# Editing a nanobody against arsenate reductase

The nanobody covered a largely helical surface of arsenate reductase from Pseudomonadota, where arginines lay among small hydrophobic patches, with strands and loops along one side. All structures and outcomes here came from computation, and no affinity was measured.

Target sequence: MQLTPEQLFRLLSDPTRLRCIMLLQSEGSLCVCELTAALDIVQPKVSRHLATLRAAGLVVDERRGQWVHYRLPDNLPVWVQEILKATVHGHDDRTERERLAAMPARPFTIDRQSA

Starting nanobody: EVQLVESGGGVVQPGGSLRLSCAASGFISDRDIMYWYRQAAGIERELIASIYGENDIYYVDSVKGRFTISRDNSENTMYLQMNSLRAEDTGLYYCAKDDITPDNLFIDDEEELAVWGQGTLVTVSS

Numbering is sequential along each chain and follows no antibody scheme. In the starting model, the binder's CDR2 met target Gln43, Pro44 and Ser47, while CDR1 lay against target Arg48, Ala51 and Arg54. CDR3 formed a salt bridge to Arg48 and reached across to the target helix carrying Arg10 and Leu11. Each mutant was made from, and compared with, the best design so far, called the working design.

## 1. Tyr58Leu

Tyr58Leu in CDR2 was predicted to impair binding severely, so the starting nanobody remained the working design. The tyrosine had rested against target Gln43 and Pro44. The mutant could not be placed reliably, leaving leucine's contacts unknown. A broad aromatic face probably covered this patch in a way that a smaller, branched side chain could not.

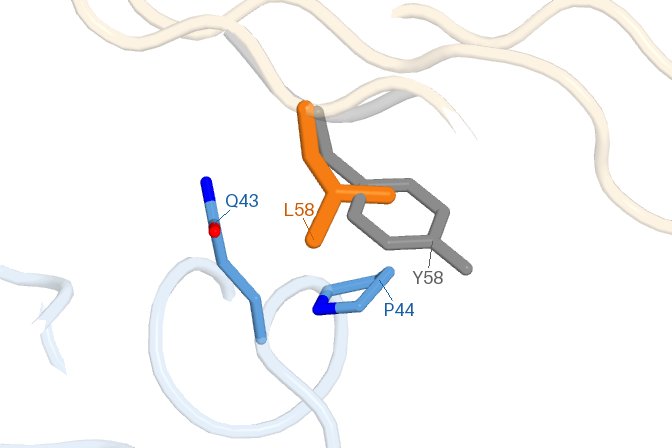
Tyr58Leu laid onto the earlier design's pose, with the old side chain in gray, the new one in orange, and target Gln43 and Pro44 in blue. In every panel, a dashed line is a polar contact in that particular model; some don't hold up in repeat predictions, and the text doesn't count them.

## 2. Gly53Ser

With Gly53Ser, the modelled interface improved, and this mutant became the working design. The CDR2 glycine had no consistent partner, and serine only grazed target Val68. Nearby, binder Tyr52 gained a hydrogen bond to target Asp61 while leaving Ala51, and binder Asn55 settled against target Trp67. Serine allows fewer backbone shapes than glycine, so the benefit may have come from positioning its neighbours.

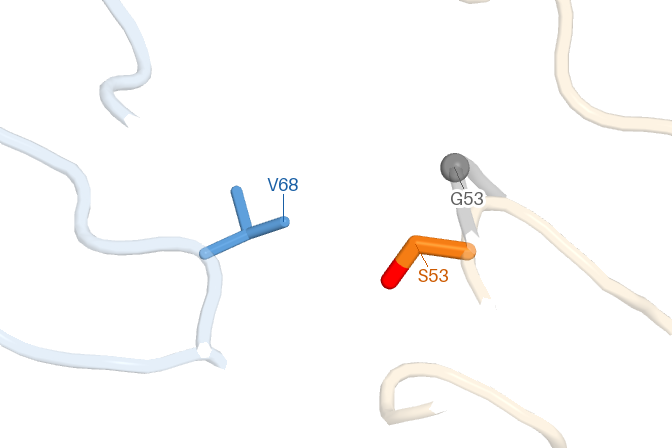
Gly53Ser beside target Val68, with the old binder laid onto the new pose.

## 3. Phe106Asp

Phe106Asp left predicted binding about the same and was not kept. In CDR3, phenylalanine had lain against target Gln7, Arg10 and Leu11, whereas aspartate just brushed Arg10. Binder Glu110 gained a backbone hydrogen bond to target Arg48. Either the ring's packing contributed little, or the new interactions offset its loss.

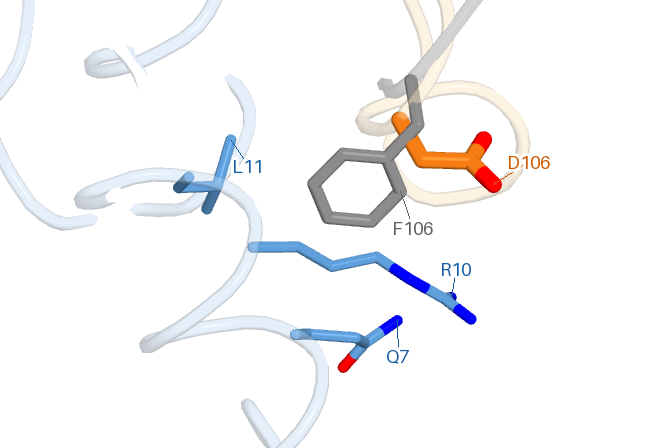
Phe106Asp with target Gln7, Arg10 and Leu11.

## 4. Tyr52Asp

Tyr52Asp made the modelled interface deteriorate sharply and was discarded. This CDR2 tyrosine had packed against target Arg54 and hydrogen-bonded to Asp61. Aspartate did neither, making only glancing contact with target Val32, Gln43 and Ser47. It was probably too short to replace the ring, and its negative charge would be a poor match for Asp61. New hydrogen bonds from binder Ser53 and Glu54 did not compensate.

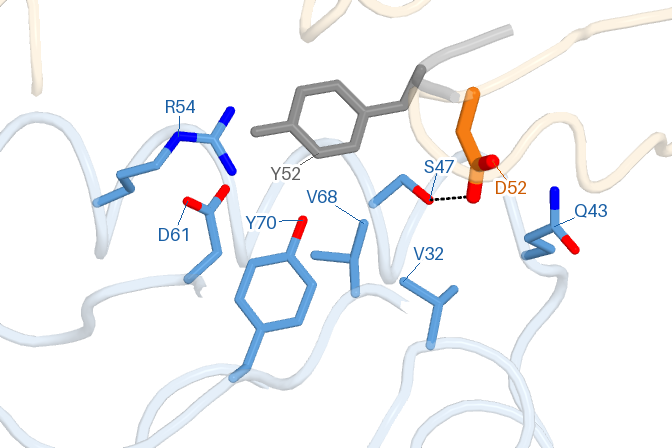
Tyr52Asp among target residues including Val32, Gln43, Ser47, Arg54 and Asp61.

## 5. Asp56Trp

Asp56Trp, also in CDR2, was predicted to impair binding greatly, and the working design stood. Aspartate had touched target Val32 and hydrogen-bonded to Gln43. Tryptophan kept both interactions and added packing against target Cys33 and Trp67, but binder Tyr52 lost its hold on target Arg54 and Asp61. The bulky ring may have gained its own contacts by displacing the rest of the loop.

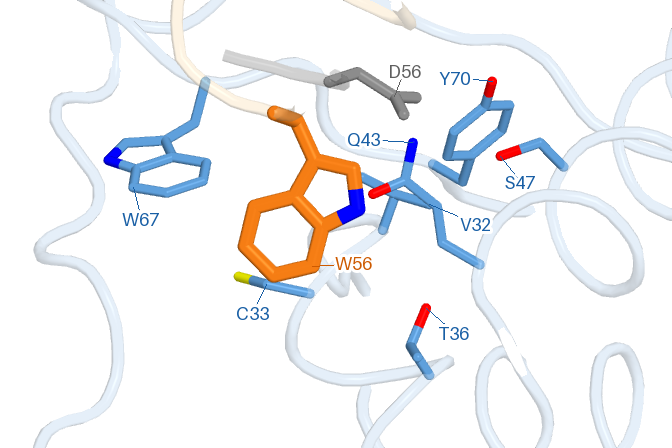
Asp56Trp with nearby target residues, including Val32, Cys33, Gln43 and Trp67.

## 6. Leu105Ile

After Leu105Ile in CDR3, the modelled interface deteriorated, so leucine stayed. It had covered target Thr52, Ala55 and Ala56, and isoleucine exchanged Ala55 for Leu11. Over in CDR2, binder Asp56 and Ile57 lost their hydrogen bonds to target Gln43. Isoleucine branches closer to the backbone, which may have changed how the nanobody sat on this alanine-lined patch.

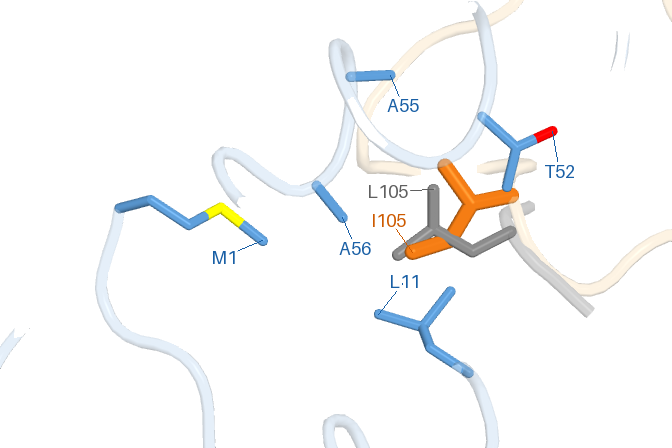
Leu105Ile with target Met1, Leu11, Thr52, Ala55 and Ala56.

## 7. Phe106Trp

Phe106Trp made no appreciable difference to predicted binding and was not carried forward. Of phenylalanine's target partners, Gln7, Arg10 and Leu11, tryptophan retained only Arg10, while binder Glu110 gained contact with target Arg48. Since a small acid and a larger aromatic had both matched phenylalanine, side-chain size seemed to matter little here.

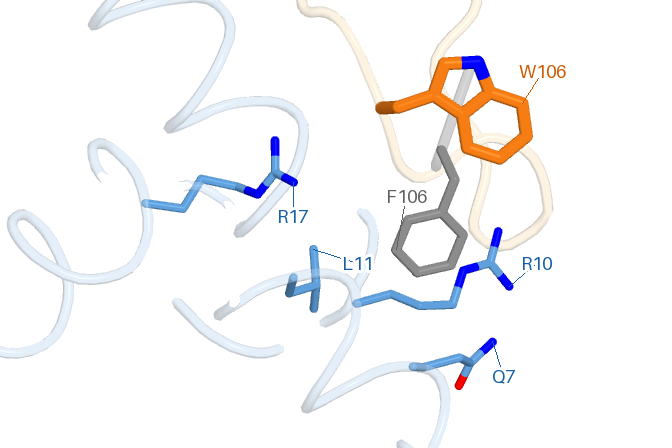
Phe106Trp near target Gln7, Arg10, Leu11 and Arg17.

## 8. Phe106Pro

Phe106Pro was predicted to improve binding and joined Gly53Ser in the working design. Proline gave up target Gln7, Arg10 and Leu11 and sat against Thr52. The next binder residue, Ile107, took over the packing on Arg10 and Leu11 and added a backbone hydrogen bond to target Arg17. Proline's constrained backbone plausibly favored a CDR3 shape that engaged both target helices.

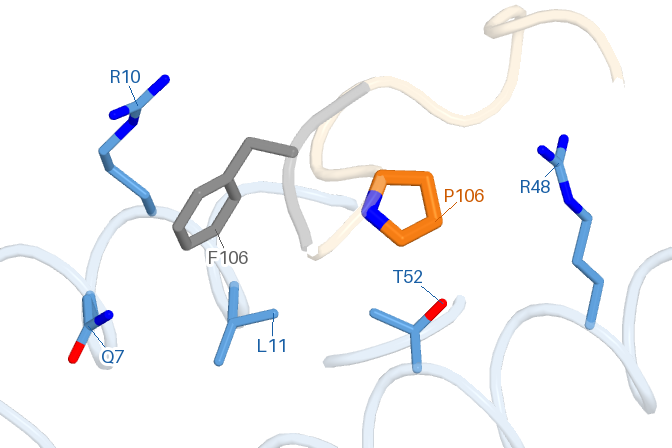
Phe106Pro with target Gln7, Arg10, Leu11, Arg48 and Thr52.

## 9. Leu105Ile

Leu105Ile, now next to Pro106, was predicted to impair binding and was dropped. Isoleucine kept target Ala56 and reached Leu11, but lost Thr52 and Ala55. Binder Ile107 also came away from target Arg10 and Leu11. A setback in both backgrounds suggested that leucine's shape mattered, since the two isomers have the same size and similar hydrophobicity.

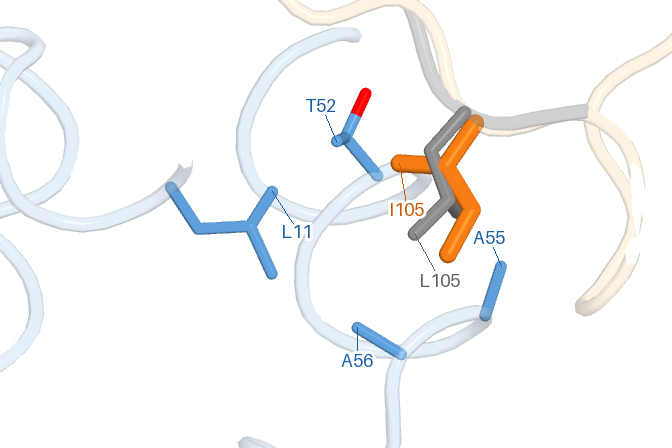
Leu105Ile beside target Leu11, Thr52, Ala55 and Ala56.

## 10. Asp98Leu

Asp98Leu caused the modelled interface to deteriorate, leaving the working design unchanged. This CDR3 aspartate had both packed against target Arg48 and formed a salt bridge with it. Leucine preserved only the packing, and binder Leu105 lost contact with target Thr52. The likely cost was leaving the arginine without this neutralizing partner.

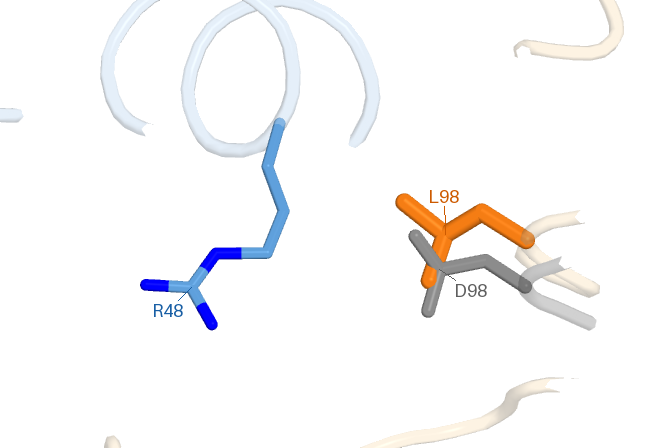
Asp98Leu next to target Arg48.

## 11. Pro106Asn

With Pro106Asn, the modelled interface deteriorated markedly, and proline was retained. Asparagine found no stable partner, and both it and binder Leu105 lost target Thr52. New contacts between binder Tyr35 and target Arg48 did not make up for this. Releasing proline's constraint may have loosened the loop, although the contacts did not fully explain so large a drop when aspartate had been tolerated in place of phenylalanine.

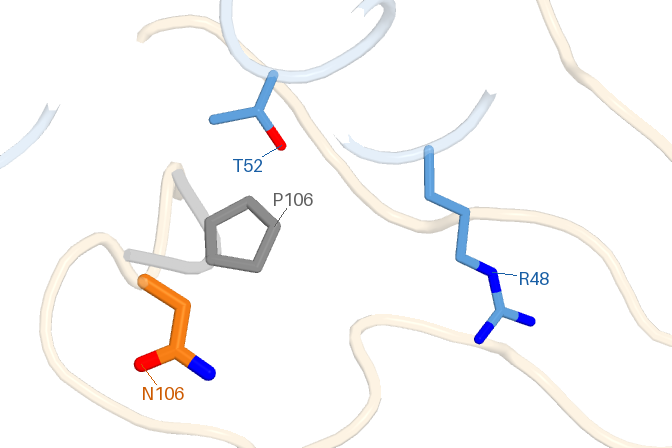
Pro106Asn with target Arg48 and Thr52.

## 12. Tyr58Trp + Ile107Trp

Together, Tyr58Trp + Ile107Trp were predicted to improve binding, and both entered the working design. In CDR2, Tyr58 had by now been lying against target Val42 and Pro44, and tryptophan covered these plus Gln43. In CDR3, Trp107 kept isoleucine's packing on target Arg10 and Leu11 and its backbone hydrogen bond to Arg17. Elsewhere, binder Asp109 gained a hydrogen bond to target His49, while binder Leu105 lost target Ala56.

An indole ring offers a wide face to proline or arginine, so either site could have benefited. Neither edit was tried alone, and the credit could not be divided.

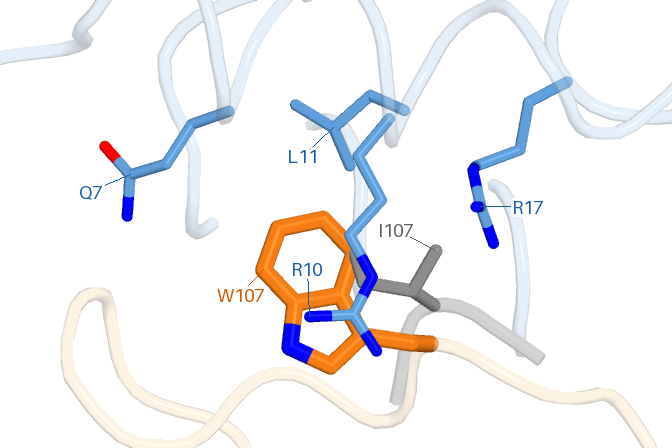
Ile107Trp with target Gln7, Arg10, Leu11 and Arg17.

## 13. Asp98Leu

Asp98Leu, repeated with both tryptophans present, was predicted to impair binding and was set aside. Leucine again touched target Arg48 without replacing the salt bridge. In CDR1, binder Asp30 and Arg31 lost backbone hydrogen bonds to target Arg63 and Arg54, respectively. Extra packing from binder Ile33, Ser50 and Tyr52 did not rescue the mutant, strengthening the inference that charge mattered at position 98.

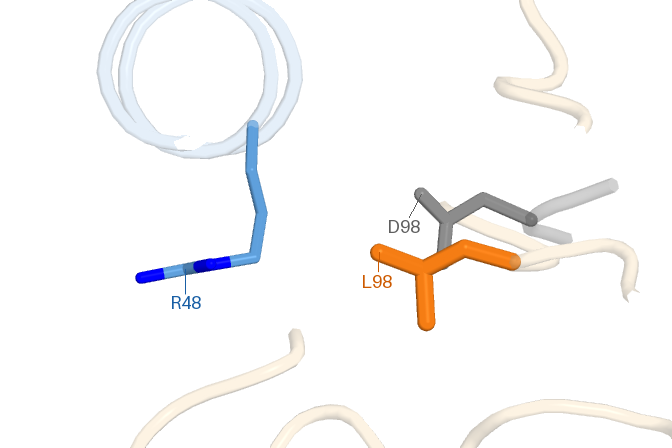
Asp98Leu and target Arg48 in close-up.

## 14. Asp56Asn

Asp56Asn led the modelled interface to deteriorate, so aspartate stayed. Asparagine kept the same packing on target Val32 and hydrogen bonds to Gln43 and Ser47, so its direct contacts did not explain the result. Nearby, binder Asn55 switched its hydrogen bond from the backbone of target Val68 to that of Gln66, and binder Glu54 lost contact with Gln66. As with tryptophan here, removing the carboxylate may have disturbed the surrounding loop.

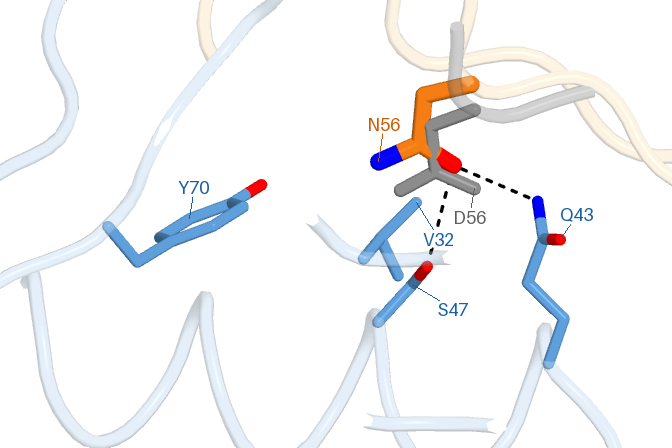
Asp56Asn among target Val32, Gln43, Ser47 and Tyr70.

## 15. Leu113Asn

Leu113Asn left the modelled interface about as good as before and was not adopted. At this position late in CDR3, both side chains only skimmed target Arg48. Binder Pro102 lost contact with target Met1 at no evident cost. Position 113 was probably too peripheral for its polarity to matter much.

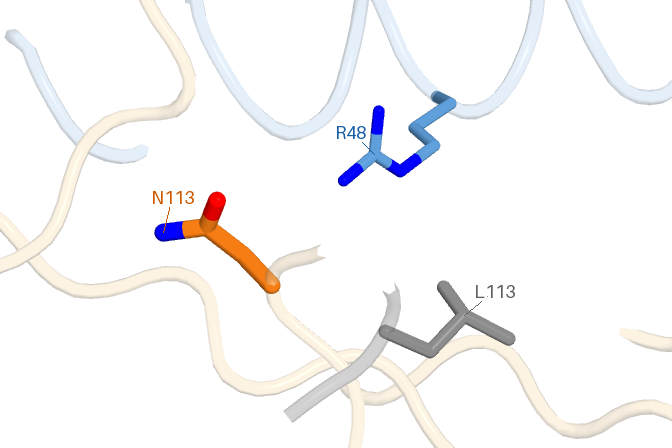
Leu113Asn near target Arg48.

## 16. Glu111Asp

With Glu111Asp, predicted binding held steady, and the working design kept glutamate. Both CDR3 residues made a backbone hydrogen bond to target Arg48. Shortening the side chain preserved that bond and the negative charge, which probably explained the tolerance.

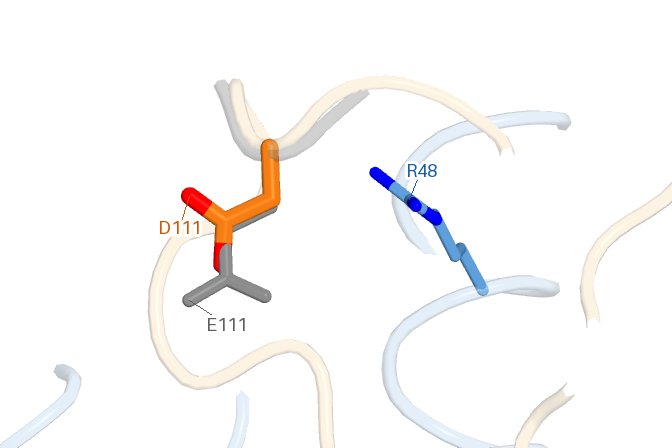
Glu111Asp beside target Arg48.

## The final design and what this target wants

The best design carried Gly53Ser + Tyr58Trp + Phe106Pro + Ile107Trp. It was predicted to bind far better than the starting nanobody, and its interface was modelled with confidence.

Final sequence: EVQLVESGGGVVQPGGSLRLSCAASGFISDRDIMYWYRQAAGIERELIASIYSENDIWYVDSVKGRFTISRDNSENTMYLQMNSLRAEDTGLYYCAKDDITPDNLPWDDEEELAVWGQGTLVTVSS

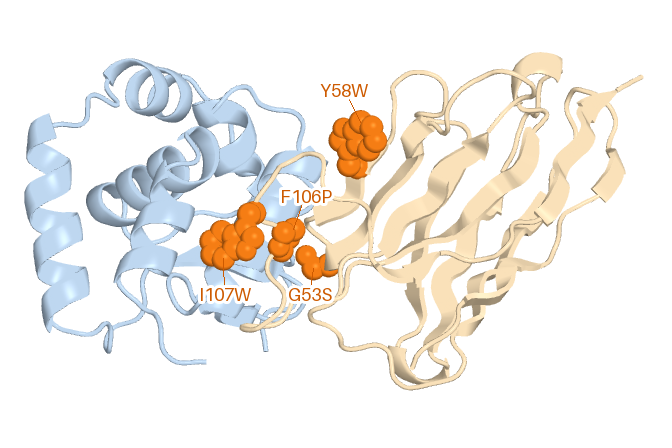
The whole final complex, with the target in pale blue, the binder in pale orange and the side chains that differ from the start as orange spheres.

In CDR2, the predictions favored an aromatic at position 58 over target Val42, Gln43 and Pro44, tyrosine at 52 to reach target Asp61, and serine over glycine at 53. They also favored aspartate at 56, hydrogen-bonded to target Gln43 and Ser47.

In CDR3, they favored aspartate at 98 to pair with target Arg48, and leucine at 105 followed by proline at 106 against target Thr52. A hydrophobic residue at 107 then covered target Arg10 and Leu11, with tryptophan there supported only alongside Trp58. Positions 111 and 113 each tolerated the one edit tried.

The predictions argued against replacing the aromatics at 52 and 58 with smaller side chains, removing the charge at 56 or 98, using isoleucine at 105, or giving up the proline at 106. Extra contacts at one position were a poor trade when established contacts elsewhere were lost.